Design review of a minibinder against a Kosakonia LprI-like protein

The target was a lysozyme inhibitor LprI-like N-terminal domain-containing protein from Kosakonia, and the sequence used may represent one domain of it. Its site comprised several helical surfaces and adjoining loops, with a hydrophobic patch bordered by acidic residues.

Target sequence: MKAYALVSLLLLFSHHAYSAQKSISHCIEQYGENNDECLADVNDTSEAALNKAYEAKLKEIASFDYTRWWRGSQEQKDRMLATYKQNQKEWLQYRNSYCELVSTQAMGTHVFGEAMLGCVLNMNALRIDQINKIRL

Starting minibinder, 66 residues: MTEEQRELEEEARQAVADAPKMTAQEAQRTLLRMIFKAERLYEDGLKNPVFFGYLEAYFEEMRKLD

In silico complex, binder last:
């Protein structure tokens, strides 16, 4: 009895989440050769999610009461903010060069765009997790 | 050559010229949109030598953003 109720609830959440998201395979299945705007939307959505996570943590750091740190200071907080911003800038450059690298063998094939976008989606998801793990 | 293909080639030429001023996210978005359009507009996709030349030029400019 209880196991069936849990399974039903999981199915509802899975169905809702699937309906709300576009994916590379969805774009290809739905639009075939005319998938360029769909794939662009997948990329824009992933970039927006990354930016949202970045900005949320930026605001958390900026609003943090640094006196709660062991011997905390405004200078320490300012350095953390600067480091966080620089780290994201460097990570974005790394992501772009990495995704170029891993997509190289697909260049000149019909899957090059898919390979490049797949790399960006995966990298962004992992980065969001890293950002969320930063604790104050 | 179709009007869309001419427009894409002009877009690519402009992207190469603009690349030194782009952020990493602007560059990534611009690159992917050009790739997706090229795969739709050219029967051979990125095998088209003219468009492939623009991609190579764009990657070269992207590597100078340091």
């Amino acid at each position: 009895m209880k196991a069936y109720a849990l399974v039903s609830l999981l199915l509802l959440f899975s169905h809702h989440a699937y309906s709300a998201q576009k994916s590379i395979s969805h774009c290809i299945e739905q639009y075939g050769e005319n998938n360029d705007e769909c794939l662009a939307d997948v990329n824009d959505t992933s970039e927006a999610a990354l930016n949202k996570a970045y900005e949320a943590k930026l605001k958390e750091i900026a609003s943090f009461d640094y006196t709660r740190w062991w011997r905390g200071s405004q200078e320490q907080k300012d350095r953390m903010l600067a480091t966080y911003k620089q780290n994201q800038k460097e990570w974005l450059q790394y992501r772009n060069s990495y995704c170029e690298l891993v997509s190289t063998q697909a260049m000149g094939t019909h899957v090059f765009g898919e390979a490049m976008l797949g790399c960006v989606l995966n990298m962004n998801a992992l980065r969001i997790d890293q950002i969320n793990k930063i604790r104050l | 050559m179709t009007e869309e293909q001419r427009e894409l080639e002009e877009e690519a030429r402009q992207a190469v010229a603009d690349a030194p001023k782009m952020t990493a996210q602007e560059a990534q978005r611009t690159l992917l949109r050009m790739i997706f359009k090229a795969e739709r507009l050219y029967e051979d996709g990125l095998k088209n030598p003219v468009f492939f030349g623009y991609l190579e030029a764009y990657f070269e400019e992207m590597r100078k953003l340091d």

All structures and binding effects described here were inferred by computation, and none was observed in an experiment.

The binder's second helix laid Leu32, Ile35 and Phe36 across the patch formed by target Leu39, Phe112, Gly113, Met116 and Leu117. Around it, binder Arg29, Arg33, Arg40 and Arg63 made salt bridges with target Asp44, Glu37, Asp36 and Glu100, respectively. A binder loop and the third helix met the target loop around Met107 and Gly108. Each design was made from, and compared with, the best one so far, called the template.

F59L gave a predicted gain over the starting design. In the binder's third helix, Phe59 had rested against target Glu100, Met107, Phe112 and Met116, whereas leucine kept only Met107. Binder Leu32, Met62 and Arg63 gained packing against target Leu117, Asn96 and Glu100, respectively, although binder Glu39 lost its hydrogen bond to the target Gly113 backbone. The smaller side chain may have let its neighbours settle closer. This design became the template.

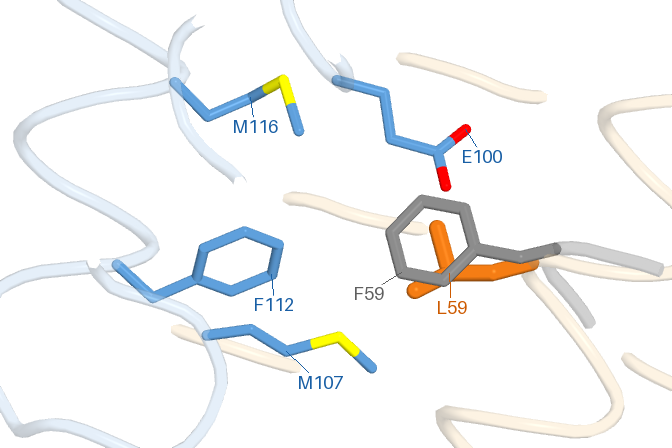
F59L, with the old side chain in gray, the new one in orange, and target Glu100, Met107, Phe112 and Met116 in blue. The close-ups each come from a single predicted structure, whose polar contacts are dashed; some don't hold up in repeat predictions, and the text doesn't count them.

R40E+L65N brought a large predicted loss. Binder Arg40 had paired with target Asp36, and glutamate replaced that salt bridge with two neighbouring negative charges. Binder Phe36 also lost contact with target Ala40. Position 65 only grazed target Gln93 with either side chain, so repulsion at position 40 was the likelier cause, though the mutations were not separated.

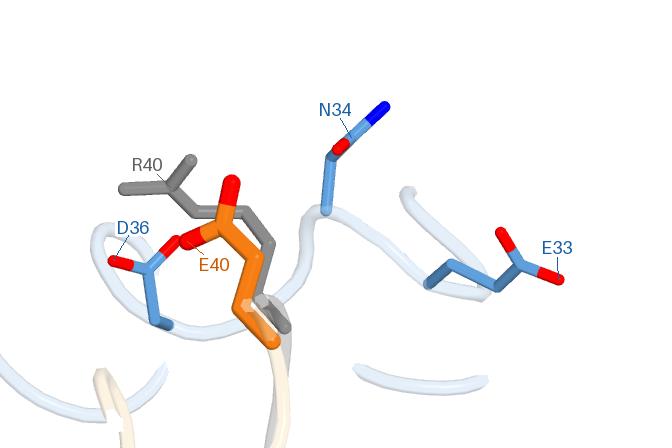
R40E beside target Glu33, Asn34 and Asp36.

L46V+D66N was expected to help. In the binder loop, Leu46 had touched target Gly108 and Phe112, and the shorter valine kept only Phe112. At the binder's C-terminus, Asn66 gave up the backbone hydrogen bond that Asp66 had made to target Gln93. Binder Leu59 and Arg63 also lost some packing, so the contacts did not explain the gain. Both mutations joined F59L in the new template.

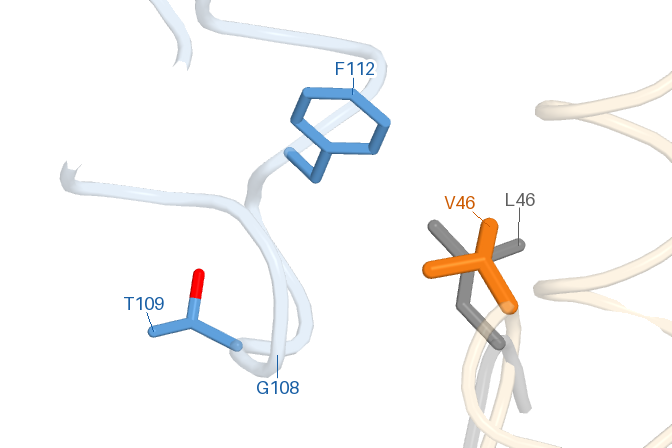
L46V with target Gly108, Thr109 and Phe112.

K47G was expected to hurt badly. Binder Lys47 had lain against target Met107 and Gly108, while glycine made no lasting contact. Binder Phe52 also left target Met107, and new hydrogen bonds to target His110 did not compensate. Removing lysine's long hydrocarbon stem probably cost packing, and glycine may also have loosened the binder loop. The template was kept.

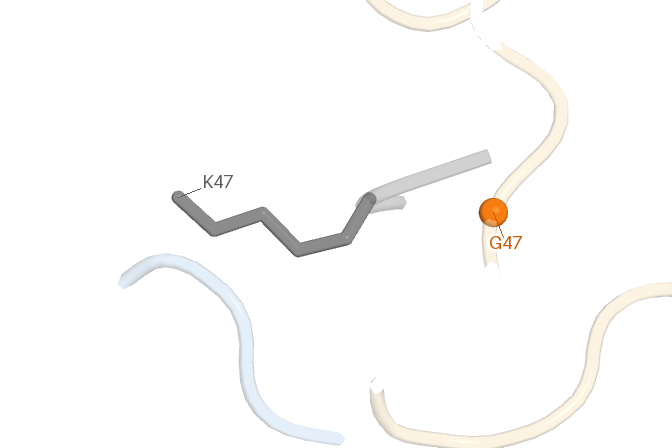
K47G, with the old binder laid onto the new pose and no target residue close enough to draw.

For E39D+L55W, the prediction was a large loss. Binder Asp39 preserved the hydrogen bonds that Glu39 made in the template to the backbone of target Phe112 and Gly113, and added contact with His110. Binder Leu55 had only brushed target Phe112, whereas tryptophan pressed against it and Glu100. Elsewhere, binder Asp44 gained contacts with the target loop, but Arg40 and Lys47 lost packing against target Asp36 and Gly108. The shorter acid or the bulky ring may have shifted the fit, and neither was retained.

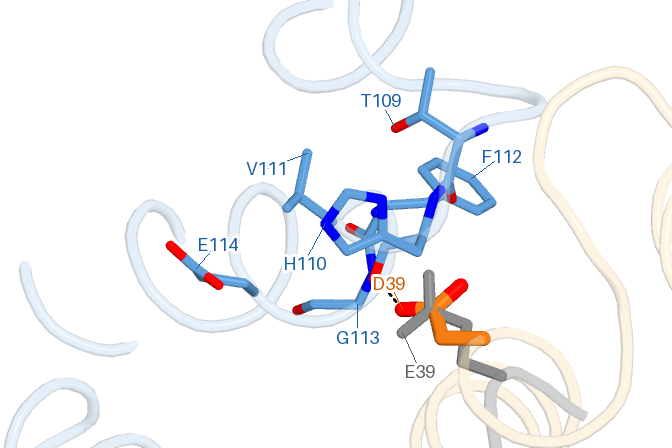
E39D beside the target stretch from Thr109 to Glu114.

Q28F+K47G produced a predicted loss. In the second helix, binder Gln28 had hydrogen-bonded to target Asn43 and touched Arg95 and Val120. Phenylalanine gave up that bond and lay against target Asn96, Met116 and Val120, while binder Gly47 scarcely reached target Gly108. The loss was milder than with K47G alone, suggesting that the ring's hydrophobic contacts partly offset the glycine, but the template stood.

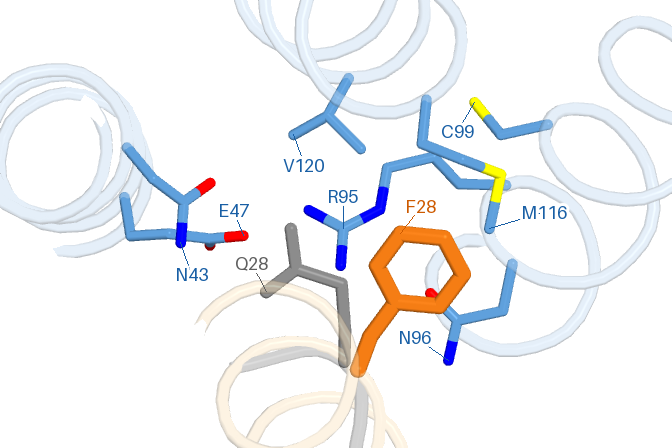
Q28F among target residues including Asn43, Asn96, Met116 and Val120.

Y58F led to a large predicted loss and was dropped. Neither tyrosine nor phenylalanine at this third-helix position made steady contact with the target, yet binder Lys47 lost target Gly108 and binder Phe52 lost target Met107. The hydroxyl may have supported the binder's own shape, although the contacts did not establish a cause.

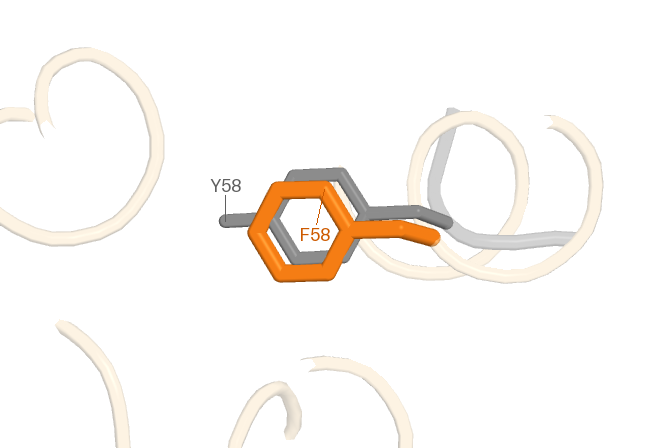
Y58F, with no target residue near enough to be drawn.

Q28F+N66D was expected to hurt. Binder Phe28 again exchanged the hydrogen bond to target Asn43 for packing against Asn96 and Met116, and binder Ala24 and Met62 lost their packing with target Leu92 and Asn96. Binder Asp66 recovered its backbone hydrogen bond to target Gln93, but also restored a negative charge, which may have suited this acidic site poorly. Neither mutation was carried forward.

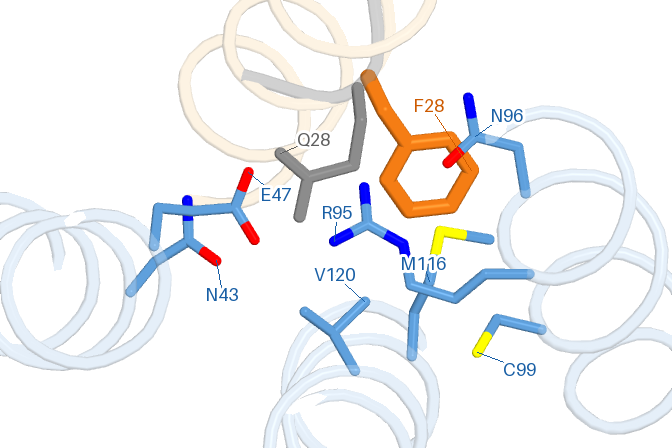
Q28F from Q28F+N66D, with target Asn43, Arg95, Asn96, Met116 and Val120.

With L32Y+K47F came a large predicted loss. Binder Leu32 had fitted against target Asn43, Met116 and Leu117, and binder Lys47 against Met107 and Gly108. The mutated binder could not be placed reliably on the target, so its new contacts were unknown. Tyrosine may have been too large for the central patch, but either mutation could have been responsible.

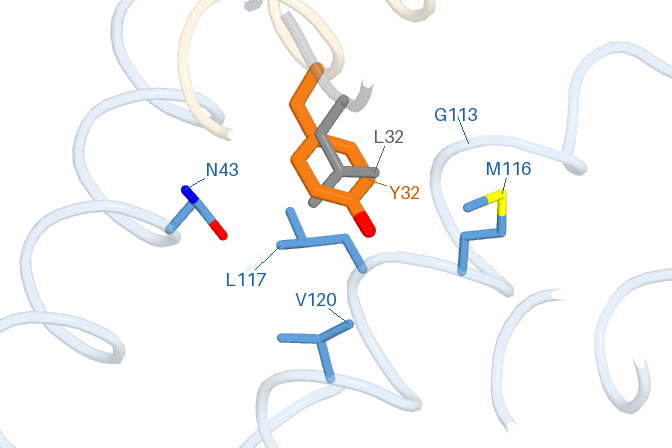
L32Y with target Asn43, Gly113, Met116, Leu117 and Val120.

Q28F+N66R left predicted binding about the same, and the template stayed. Binder Phe28 made the same trade as before, and Arg66 formed a backbone hydrogen bond to target Gln93. Asp66 had made that bond too, in an otherwise identical design that fared worse. The difference therefore seemed to lie in the side chain at position 66, plausibly in its charge.

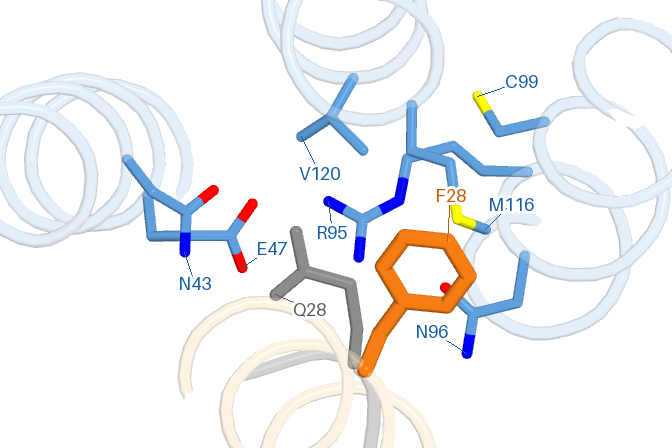
Q28F from Q28F+N66R, near target Asn43, Asn96, Met116 and Val120.

Q28F+K47N was predicted to make little difference and was not adopted. Binder Phe28 again met target Asn96, Met116 and Val120. Binder Asn47 lacked lysine's contact with target Met107, but stayed against Gly108 and hydrogen-bonded to its backbone. Alongside Phe28, asparagine thus fared better than glycine, perhaps because it kept a hold on the target loop.

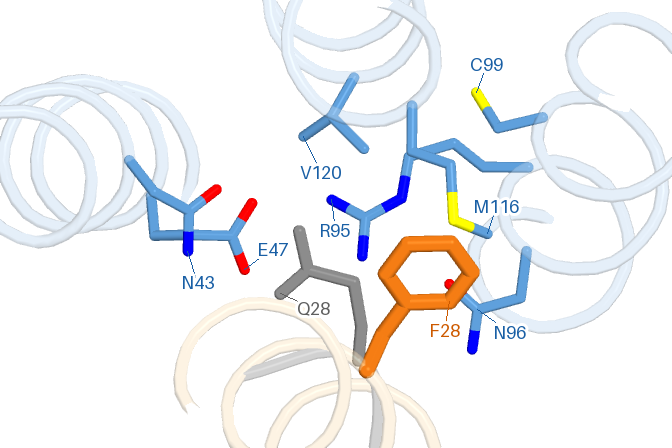
Q28F from Q28F+K47N, shown with target Asn43, Asn96, Met116 and Val120.

L31V+E39T was expected to hurt greatly. In the template, binder Leu31 touched target Met116, and binder Glu39 hydrogen-bonded to the backbone of target Phe112 and Gly113. No dependable arrangement of the new complex emerged. Both replacements were shorter and beta-branched, so they may have fallen short of those partners or weakened the second helix.

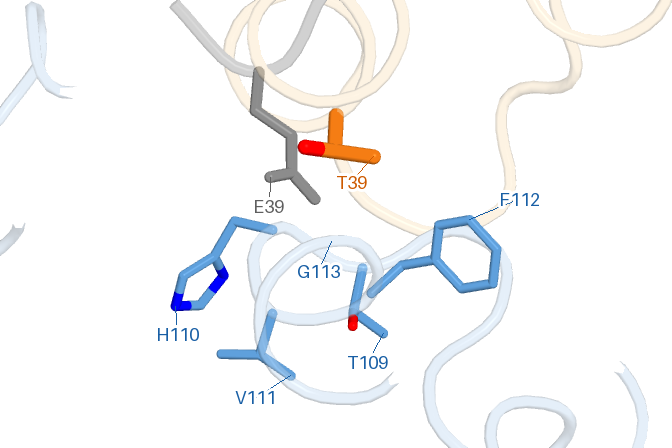
E39T next to target Thr109, His110, Val111, Phe112 and Gly113.

Y54L was essentially neutral in the prediction. This third-helix position had no persistent target contact before or after, and the rest of the interface was unchanged. It seemed to tolerate losing its aromatic ring, but the template kept Tyr54.

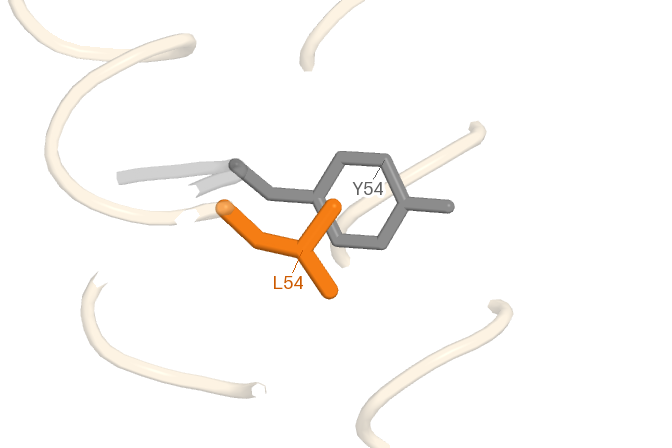
Y54L, with no target residue within drawing range.

Q28R caused a large predicted loss. Arginine formed a salt bridge with target Glu47, but gave up glutamine's contacts with target Asn43 and Val120 and put a positive charge near target Arg95. Binder Ala24 lost its hold on target Leu92 and Asn96, and binder Gln25 its hydrogen bond to Glu47. Repulsion and displaced neighbours probably outweighed both the new bridge and the contacts that binder Arg29 gained.

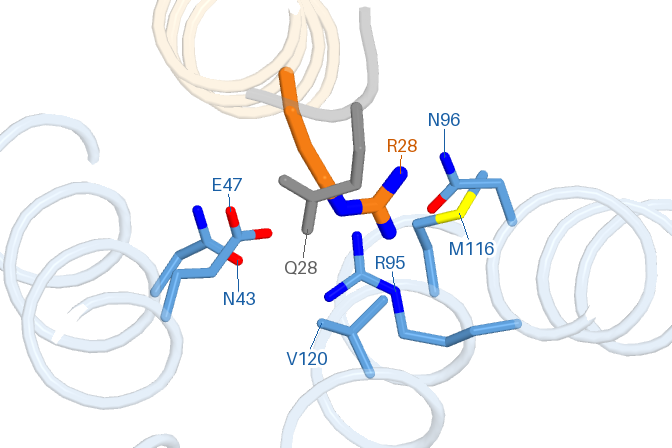
Q28R among target Asn43, Glu47, Arg95, Asn96, Met116 and Val120.

V46L, a return to the starting residue, was expected to hurt substantially. Leucine kept the contact with target Phe112 and regained Gly108, with no other contact changing. This single mutation showed that valine mattered in the template despite touching less of the target. Its compact shape may have suited the binder loop, though the contacts gave no clear reason, and Val46 stayed.

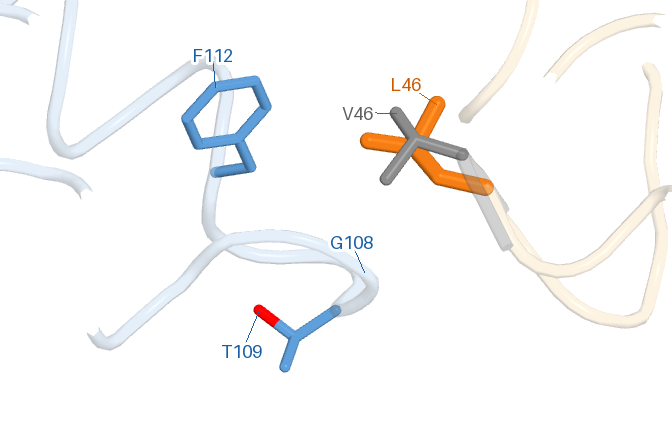
V46L alongside target Gly108, Thr109 and Phe112.

E39R+R63E resulted in a large predicted loss. Binder Arg39 reached target His110 and formed a salt bridge with Glu114, but lost glutamate's hydrogen bonds to the backbone of target Phe112 and Gly113. A carboxylate can accept bonds from backbone amides, which an arginine side chain cannot. At binder position 63, the salt bridge to target Glu100 became a meeting of like charges. Either reversal could have accounted for the result.

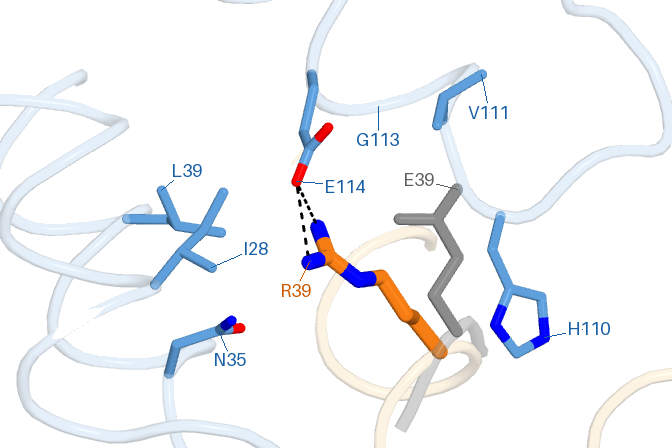
E39R with target residues including His110, Val111, Gly113 and Glu114.

I35M+F36L was expected to weaken binding markedly. Binder Met35 kept isoleucine's contact with target Phe112 and added Met116. Binder Phe36 had spanned target Asp36, Leu39, Ala40, Gly113 and Leu117, whereas leucine no longer reached Ala40 or Leu117. Poorer coverage of the patch was a plausible cause, although methionine's flexibility may have contributed.

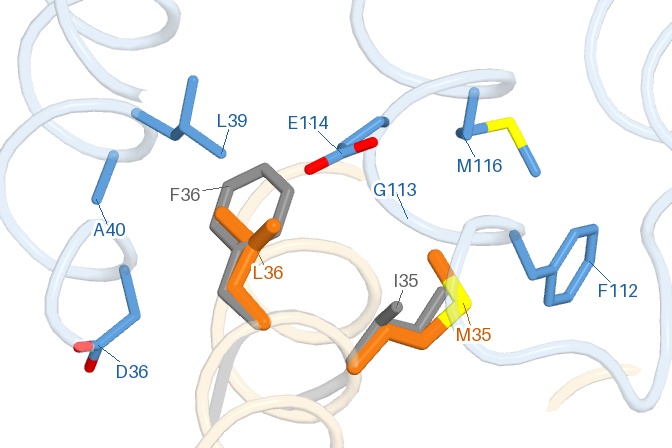
F36L and I35M against target residues including Asp36, Leu39, Ala40, Phe112 and Met116.

For Q25V+F36I, the predicted loss was large. Binder Val25 touched target Glu47 and Leu92 but could not make glutamine's hydrogen bonds to Glu47 and Asn51. Binder Ile36 retained only target Asp36 and Leu39 among the ring's partners, and binder Leu32 and Phe52 lost target Met116 and Met107. Polar and hydrophobic contacts disappeared together, so neither mutation could be singled out.

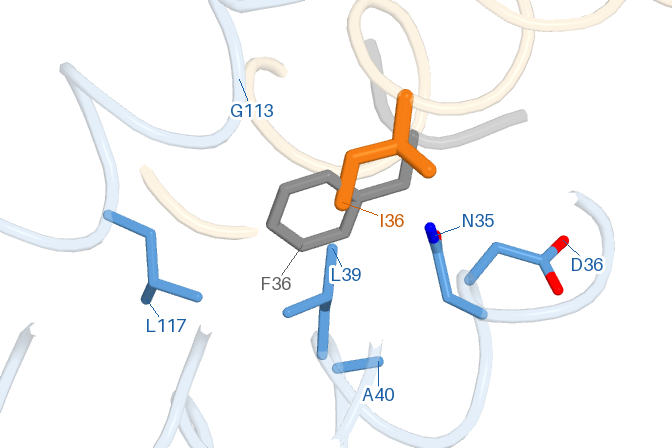
F36I with target Asn35, Asp36, Leu39, Ala40, Gly113 and Leu117.

The best design overall was F59L+L46V+D66N, which had a confidently modelled interface and a large predicted gain over the start.

Final sequence: MTEEQRELEEEARQAVADAPKMTAQEAQRTLLRMIFKAERLYEDGVKNPVFFGYLEAYLEEMRKLN

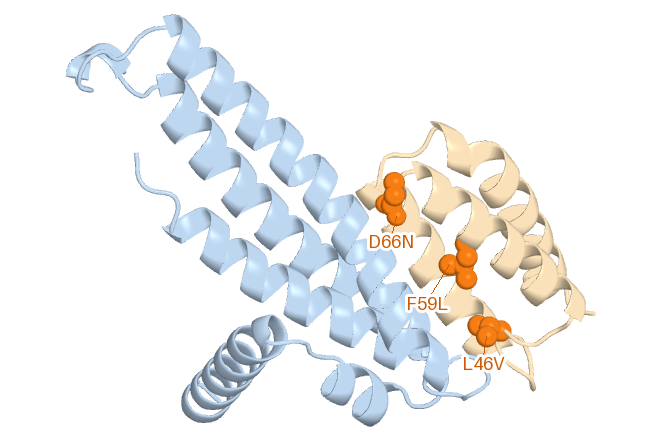
The whole final complex, with the target in pale blue, the binder in pale orange, and the side chains changed by F59L+L46V+D66N as orange spheres.

For this target, the predictions favored a hydrophobic face on the binder's second helix: Leu31, Leu32, Ile35 and an aromatic Phe36 covering target Leu39, Phe112, Met116 and Leu117. Around it, the best design had binder Gln25 bonding to target Glu47 and Asn51, binder Gln28 to target Asn43, and binder Glu39 to the target backbone at Phe112 and Gly113. Binder Arg29, Arg40 and Arg63 matched target Asp44, Asp36 and Glu100. Farther along the binder, the predictions favored the smaller Val46 and Leu59, a side chain at position 47 able to hold the target loop, and Tyr58 with its hydroxyl. Position 54 tolerated leucine, and phenylalanine at 28 was tolerated in some combinations without improving on the template.

The single mutations argued against glycine at binder position 47, arginine at 28, leucine at 46 and phenylalanine at 58 or 59. Less directly, the paired mutations argued against acids at 40, 63 or 66, smaller side chains at 36, bulky rings at 32 or 55, and replacing Gln25 or Glu39. The predictions generally favored matched charges and a close fit over added bulk, even where a larger side chain touched more of the target.